The target was a cupin domain-containing protein from Actinomycetota.

Target sequence, possibly one domain of the protein: MPDVTIKRIEEMDSLGGRFVRCRAELGVTSFGLQVYDLPPNDESIPEHAHQDMPMERANDGQEEVYIPLSGSATLIADGTEYQLDPGAMVRVGPSQTRKLITRHQPAKVLVIGGIPGKPYTAPPFTEIGAPPPAAFAP

Starting minibinder sequence: GILERVLRFIEYFGSVEDLLDYLKEIIGYFDPKTQKKIKDFIAKRDNNTVEDFDEILFILAMYYDN

Predicted starting complex, target first:
Amino acid sequence: MPDVTIKRIEEMDSLGGRFVRCRAELGVTSFGLQVYDLPPNDESIPEHAHQDMPMERANDGQEEVYIPLSGSATLIADGTEYQLDPGAMVRVGPSQTRKLITRHQPAKVLVIGGIPGKPYTAPPFTEIGAPPPAAFAP
Amino acid sequence: GILERVLRFIEYFGSVEDLLDYLKEIIGYFDPKTQKKIKDFIAKRDNNTVEDFDEILFILAMYYDN
């Protein structure tokens, strides 16, 4: 039996219908992997950063790459707007406050995260209540 | 479903009261808009909906994972 897990984005569990729990559903433990699946005119994703987070399990120091898969989104950082449509890739440093929104189009945006020079620790909140990676017996 | 996910979220902390205590301890570290959402959730106690719990879980997952 190959150690392979395949799932379609539209069939994976999502928090608030916006945060597709790709990492948990595929069983990835070594890096962050999520899709923001956003309707048009959505500003509901909190403005945030991933540096100087006080919580032990926040993966402090996480750098991220945003990769638009479909549609059109805008990433706002320090008042500058960056267009996210397929073909673009955007790296956001850990201390950079960012806000991800959609306007007239919906968007699916893949986000990959890791911590330079440190192992990634799989957070419990992304996994709580998620379907297990399918096809693996305990 | 959303209800199963919320029940497991509460179980992870042990009780709603334990979740509220956790949120009170960490609330000062979030941005002001997120602090307001968390304060409103704490104030509602037993009147929080399943969707209110799911929003808190989303906030924690986003800040911790991505």
């Amino acid at each position: 039996m190959p150690d392979v897990t395949i799932k379609r984005i539209e069939e994976m569990d999502s928090l608030g219908g916006r945060f597709v729990r790709c990492r948990a559903e595929l069983g990835v433990t070594s890096f962050g992997l999520q899709v923001y699946d956003l309707p048009p005119n959505d500003e509901s994703i909190p403005e945030h950063a991933h540096q100087d987070m006080p919580m032990e399990r926040a993966n402090d120091g996480q750098e991220e790459v945003y990769i638009p898969l479909s549609g059109s989104a805008t990433l706002i950082a320090d008042g500058t707007e960056y267009q996210l449509d397929p073909g673009a890739m955007v790296r956001v440093g850990p201390s950079q406050t960012r806000k991800l929104i959609t306007r007239h189009q919906p968007a699916k945006v893949l986000v990959i995260g890791g911590i330079p020079g440190k192992p990634y620790t799989a957070p419990p909140f992304t996994e709580i209540g998620a379907p297990p990676p399918a096809a693996f017996a305990p | 479903g959303i209800l199963e996910r919320v029940l497991r979220f509460i179980e992870y902390f042990g009780s709603v009261e334990d979740l509220l205590d956790y949120l009170k301890e960490i609330i000062g570290y979030f941005d002001p808009k997120t602090q307001k959402k968390i304060k409103d959730f704490i104030a509602k106690r037993d009147n929080n909906t399943v969707e209110d719990f799911d929003e808190i879980l989303f906030i924690l997952a986003m800040y911790y994972d991505n």

All structures and effects on binding described here came from computed models of the complex, and none was measured.

Round 1 introduced K33L, and predicted affinity was higher. Neither the lysine nor the leucine, in the binder's third helix, made a consistent contact with the target, so direct contacts did not explain the gain. Farther away, binder Asp65 added a backbone hydrogen bond to target Tyr120. This design became the baseline, the one to build on and compare against.

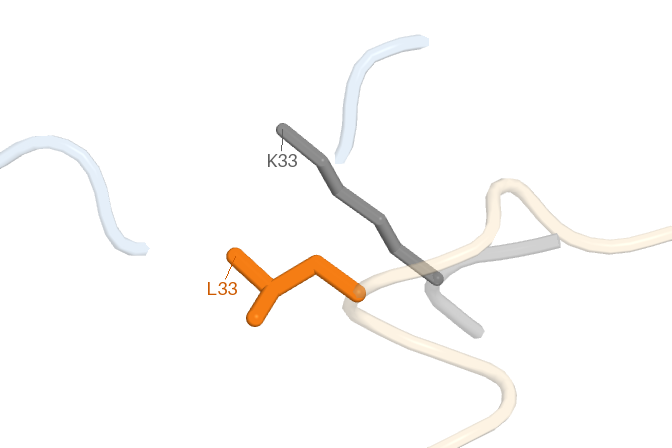
K33L is shown with the old side chain in gray and the new in orange; target residues, blue in other close-ups, are too distant to appear. Dashes in these pictures mark polar contacts in a single prediction; the text follows the consensus of the predictions, so the two can differ.

Round 2 tried F13L/D54K, and computed binding went down sharply. In the baseline, Asp54 in binder helix 4 hydrogen-bonded to the backbone of target Gly16, while Phe13 in helix 1 had no stable partner. The variant could not be placed reliably on the target, leaving the cause unresolved.

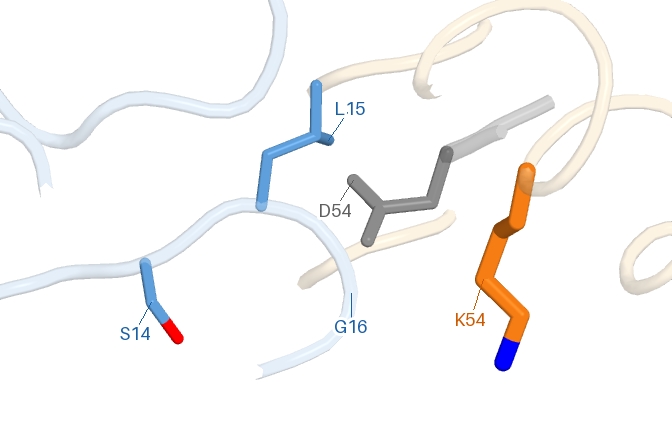
D54K is shown beside target Ser14, Leu15 and Gly16.

In round 3, R45G/M62A gave a better predicted binder. Binder loop position 45 had no lasting target contact in either form. Met62 in helix 4 had lain against target Tyr36, Pro46 and His48, whereas alanine touched only Tyr36. A smaller side chain may have let the helix settle more comfortably, though the loop glycine could also have contributed. Both mutations were carried forward.

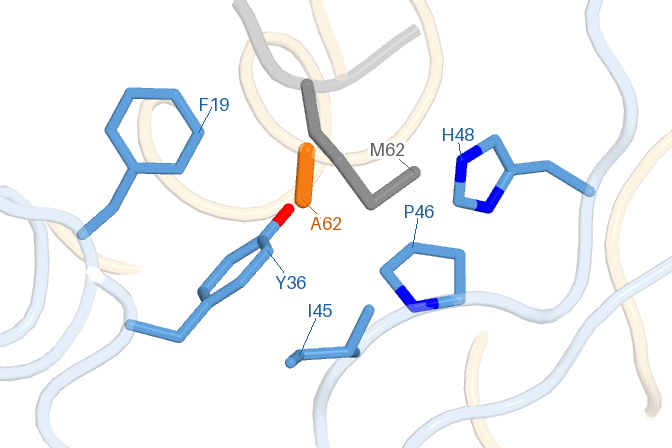
M62A is shown among target Phe19, Tyr36, Ile45, Pro46 and His48.

L60F, in round 4, left predicted affinity about the same. Leucine and phenylalanine at this helix 4 position both rested against target Phe125, suggesting that an aliphatic side chain already supplied the useful hydrophobic contact. The baseline kept Leu60.

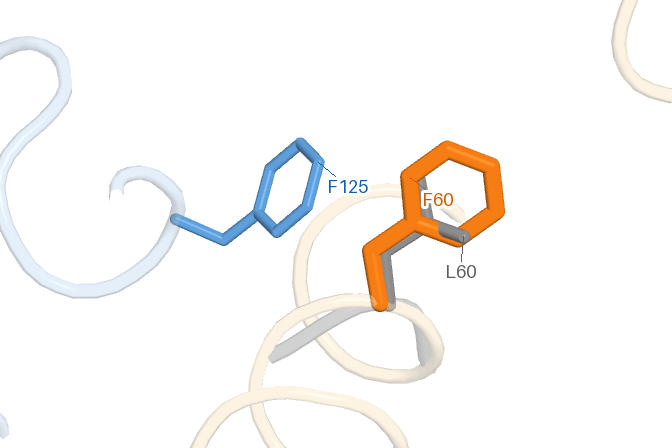
L60F is shown next to target Phe125.

Round 5 brought D54G/A62V, which was predicted to diminish binding greatly. Binder Gly54 lost the hydrogen bond to target Gly16, while Val62 reached target Phe19, Pro46 and His48 as well as Tyr36. Extra contacts need not mean a better fit: branched valine may have crowded the site. Both new residues also tend to be less favorable in helices than alanine, and their effects could not be separated.

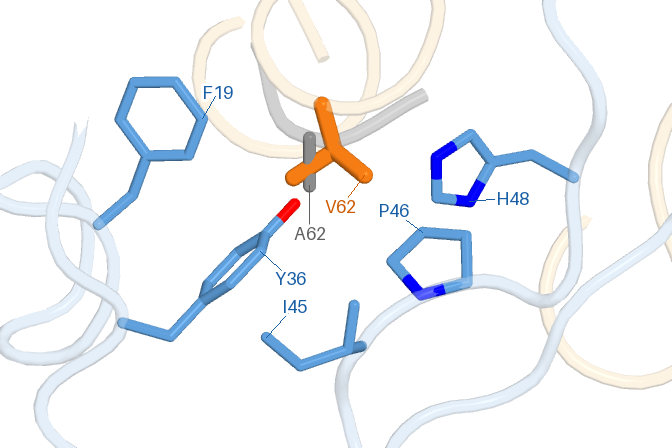
A62V is shown with target Phe19, Tyr36, Ile45, Pro46 and His48.

With T34K/A61G in round 6, predicted affinity was far lower. Thr34 in binder helix 3 had touched target Pro46, and Ala61 in helix 4 had nestled against target Phe19 and Phe125. No dependable placement emerged for the variant. Losing the alanine methyl or putting a charge beside the proline could each have been costly.

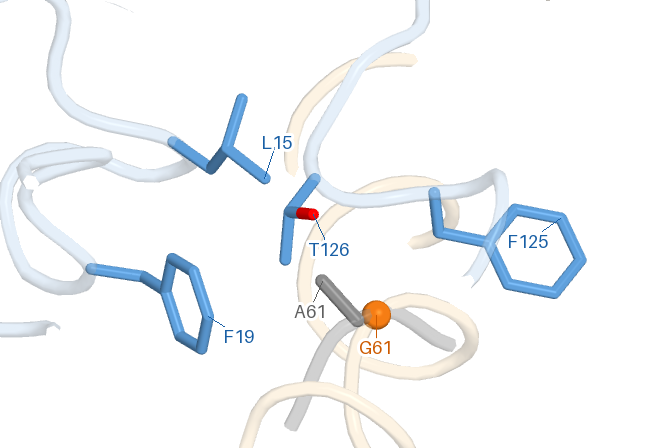
A61G, laid onto the earlier design's pose, is shown with target Leu15, Phe19, Phe125 and Thr126.

Round 7 tested R5Q/D54W and produced a poorer predicted binder. In helix 1, glutamine kept the hydrogen bond to the backbone of target Ser14 but replaced arginine's salt bridge to target Asp13 with a hydrogen bond. Binder Trp54 lay over target Gly16 and Gly17 without aspartate's bond to the backbone. Either polar change might have mattered, as might the lost contacts from binder Phe9, Leu57 and Ala61 to target Phe125.

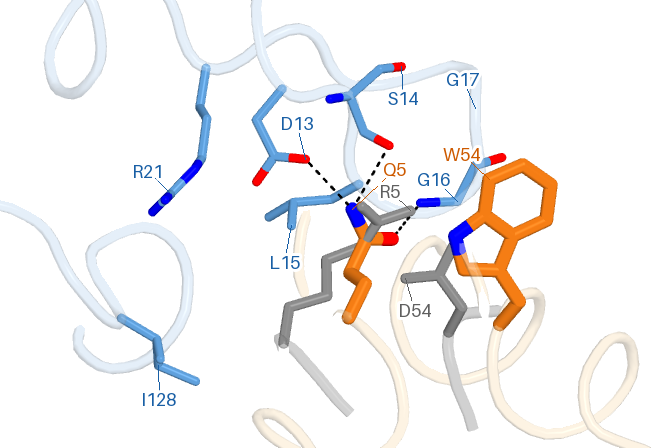
R5Q/D54W is shown along target Asp13 through Gly17, with Arg21 and Ile128.

In round 8, Y22F/D65S made computed binding go up. Tyr22 in binder helix 2 had only grazed target Met55 and Phe125; phenylalanine, lacking the hydroxyl, settled against both nonpolar side chains. In the binder's tail, Ser65 gave up aspartate's contacts with target Pro123, Phe125 and Thr126. It touched target Phe19 instead, and its backbone hydrogen-bonded to His50 and Gln62 as well as Asn59. Closer packing, a reseated tail or both could have accounted for the gain, and the pair joined the baseline.

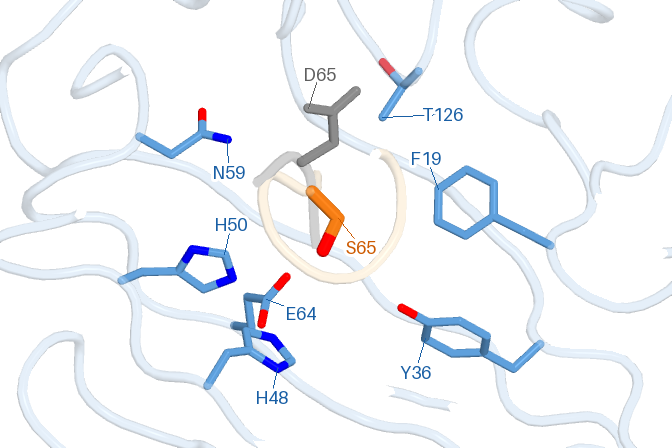
D65S is shown amid target residues including Phe19, His50, Asn59 and Thr126.

Round 9 made the single mutation F58T, and predicted affinity was much lower. From helix 4, binder Phe58 had spanned target Leu15, Arg18, Phe19, Ser44 and Ile45. Threonine kept Leu15 and Arg18 and added a hydrogen bond to the backbone of target Gly16. That bond apparently could not make up for the broad surface of the ring.

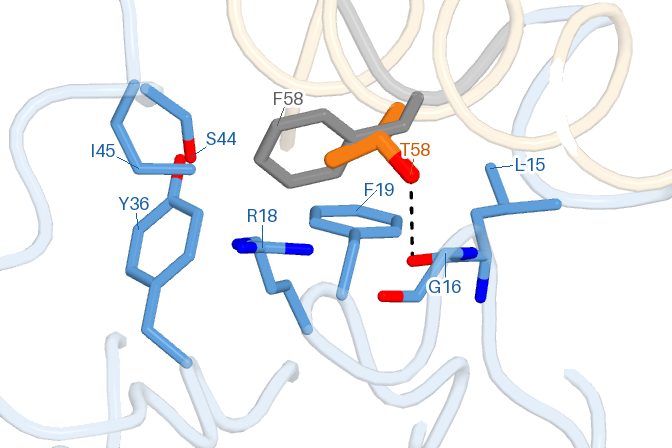
F58T is shown facing target residues including Leu15, Gly16, Arg18, Phe19 and Ile45.

F13L/S65D, in round 10, was predicted to diminish binding. Binder Phe13 by then leaned on target Phe125, which leucine scarcely reached. The restored Asp65 hydrogen-bonded to target Tyr120 but lacked serine's backbone bonds to His50 and Asn59. This fitted a preference for serine in the tail, although the accompanying mutation again prevented a clean test.

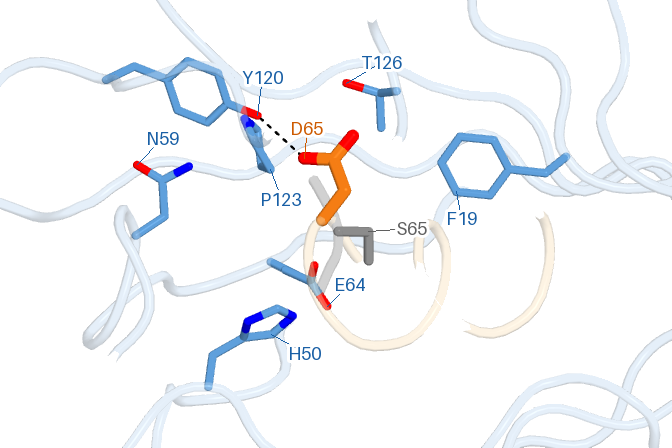
S65D is shown near target Phe19, His50, Asn59, Tyr120 and their neighbors.

Round 11 applied F58G, and computed binding went down steeply. Without a side chain, binder position 58 merely brushed target Leu15 and Gly16. Glycine may also have loosened the helix, but together with the threonine result, this pointed to the missing ring as the common cause.

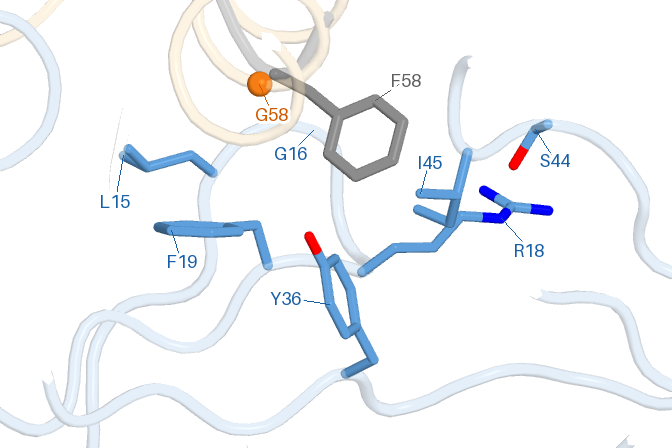
F58G is shown opposite target residues including Leu15, Gly16, Phe19 and Ile45.

In round 12, Y63H yielded a poorer predicted binder. Near the end of helix 4, histidine retained tyrosine's contacts with target Pro46, His48 and Met53 and gained a backbone hydrogen bond to Arg57, but lost Pro54. The smaller, more polar ring probably covered this largely nonpolar loop surface less well.

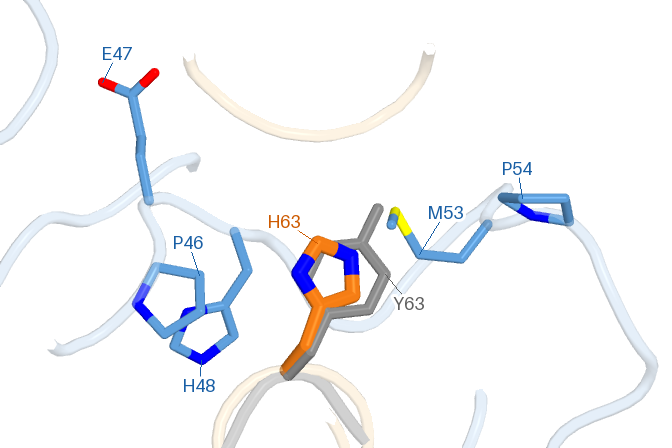
Y63H is shown against target Pro46, Glu47, His48, Met53 and Pro54.

Round 13 combined Y12Q/D54S, and predicted affinity was far lower. Tyr12 in binder helix 1 had covered target Pro124, Phe125 and Ile128, whereas glutamine touched Pro131 instead. Binder Ser54 lost the bond to target Gly16, and the whole binder shifted. Giving up an aromatic contact and a polar one together may have unseated it.

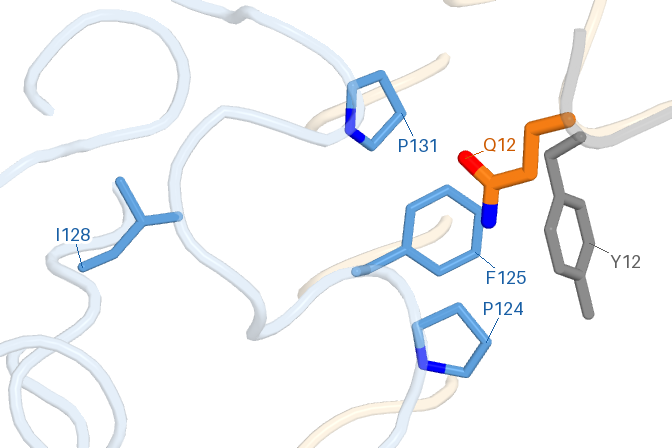
Y12Q is shown with target Pro124, Phe125, Ile128 and Pro131.

After D54S/L60I in round 14, computed binding went down. Binder Ser54 again made no hydrogen bond to target Gly16. Ile60 still met target Phe125, but its helix neighbor Ala61 lost contact with target Phe19 and Phe125. The decline was milder than in round 13, which shared D54S, hinting that Y12Q had done additional harm there.

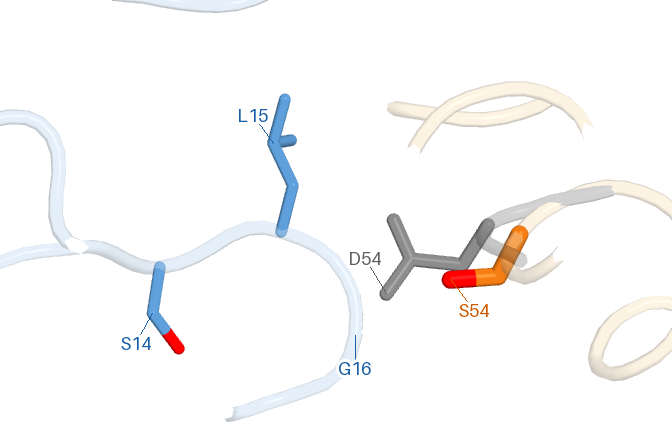
D54S is shown alongside target Ser14, Leu15 and Gly16.

Round 15 tried D31E/Y64R, and predicted affinity was lower. In a binder loop, Glu31 formed a salt bridge with target Lys99 but also sat near the like charge of target Glu47. At the end of helix 4, Arg64 kept contact with target Phe125 while losing tyrosine's packing against Met53 and its hydrogen bonds to Pro54 and Asn59. The new interactions, including a bond to the backbone of target Glu56, seemingly did not offset these costs.

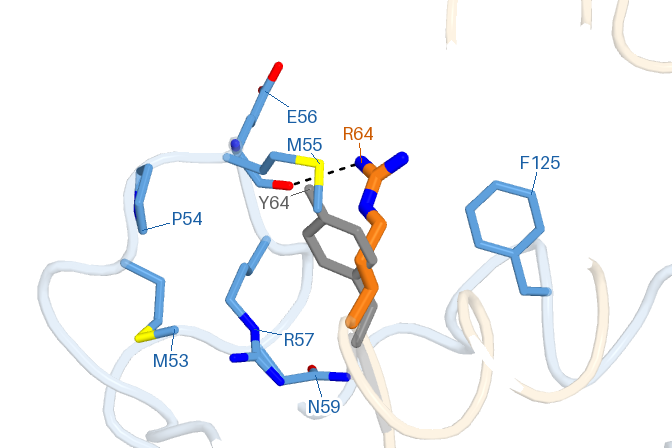
Y64R is shown beside target Met53 through Arg57, Asn59 and Phe125.

Y12K/L57F made a much poorer predicted binder in round 16. Binder Lys12 left the patch formed by target Pro124, Phe125 and Ile128, hardly reaching even Pro131. In helix 4, Phe57 kept leucine's contact with target Leu15 but not with Ile128. Both mutations thus withdrew packing from the same hydrophobic region, a plausible reason for the loss.

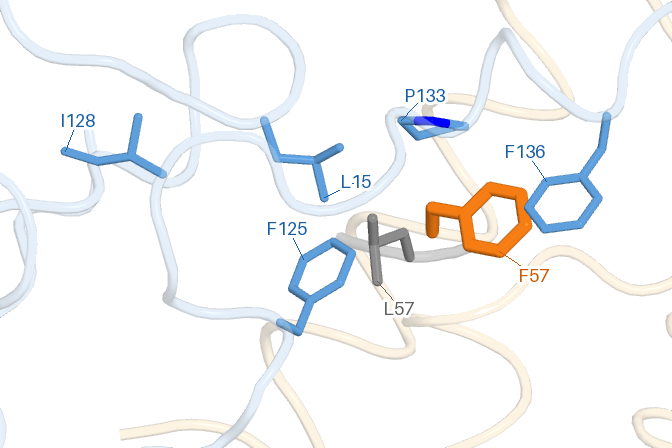
L57F is shown with target Leu15, Phe125, Ile128, Pro133 and Phe136.

In round 17, L57G/F58L was predicted to diminish binding severely. Binder Gly57 lost target Ile128 and only skimmed Leu15. Binder Leu58 still reached target Leu15, Arg18 and Phe19, but not Ser44 or Ile45. Hydrophobic character alone may have been insufficient at position 58, though the adjacent glycine clouded that reading.

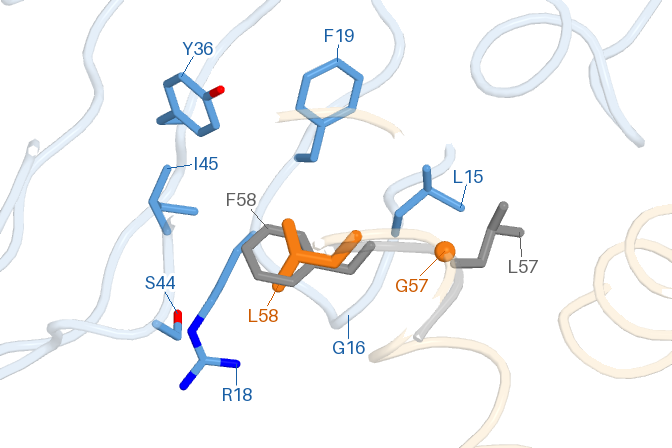
L57G/F58L is shown near target residues including Leu15, Arg18, Phe19, Ser44 and Ile45.

Round 18 introduced F58A/N66Y, and computed binding went far down. The variant had no trustworthy modelled position. In the baseline, the binder's terminal Asn66 had hydrogen-bonded to target Leu33, Gln62, Glu64, Val111 and Tyr120, partly through backbone atoms. Bulky tyrosine might have disrupted that network, but removing the Phe58 ring could have been enough by itself.

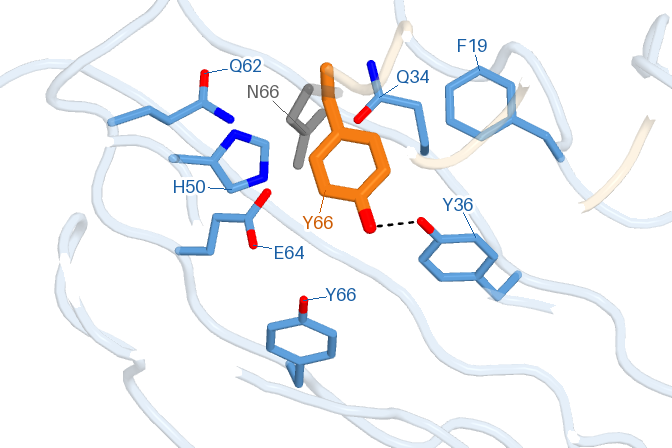
N66Y is shown among target residues including Gln34, Tyr36, His50, Gln62 and Glu64.

With R8Y/A62Q in round 19, predicted affinity was much lower. In binder helix 1, Tyr8 traded arginine's contact with target Gly129 for Phe125, Ala130 and Pro131. Binder Gln62 hydrogen-bonded to target Tyr36 and reached Ile45 and Pro46, while binder Phe22 and Glu25 lost target Phe125 and Met55, respectively. Either new side chain may have gained its contacts at the expense of the wider fit.

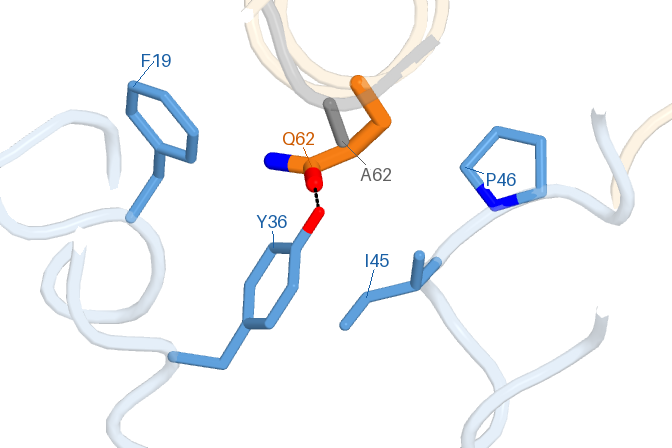
A62Q is shown with target Phe19, Tyr36, Ile45 and Pro46.

The best design overall was the baseline from round 8, carrying K33L/R45G/M62A/Y22F/D65S. It was a far better predicted binder than the starting design, and its interface was modelled with confidence.

Final sequence: GILERVLRFIEYFGSVEDLLDFLKEIIGYFDPLTQKKIKDFIAKGDNNTVEDFDEILFILAAYYSN

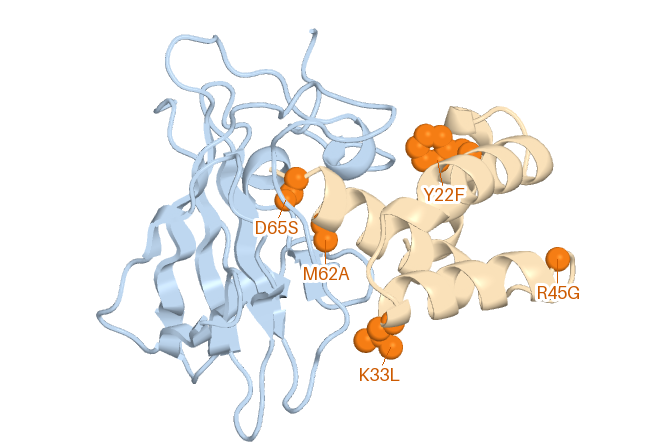
The final complex is shown with the target in pale blue, the binder in pale orange and the side chains that differ from the start as orange spheres.

The predictions favored a binder whose fourth helix laid hydrophobic side chains across the target. Single mutations gave the clearest evidence: binder position 58 wanted phenylalanine over target Leu15, Phe19 and Ile45, and position 63 preferred tyrosine to histidine beside target Pro46, Met53 and Pro54. Paired mutations suggested keeping binder Tyr12, Phe13, Phe22 and Leu57 around target Phe125 and Ile128. Binder position 60 accepted either leucine or phenylalanine.

Between these large residues, the favored designs carried small ones, with alanine at binder positions 61 and 62 and serine at 65. Their polar anchors included binder Arg5 to target Asp13, binder Asp54 to the backbone of target Gly16, and the hydrogen bonds of binder Tyr64 and Asn66, although all these preferences rested on paired mutations. The predictions argued against shrinking the interface aromatics or swapping them for polar side chains, putting glycine in helix 4, and enlarging position 62 merely to add contacts.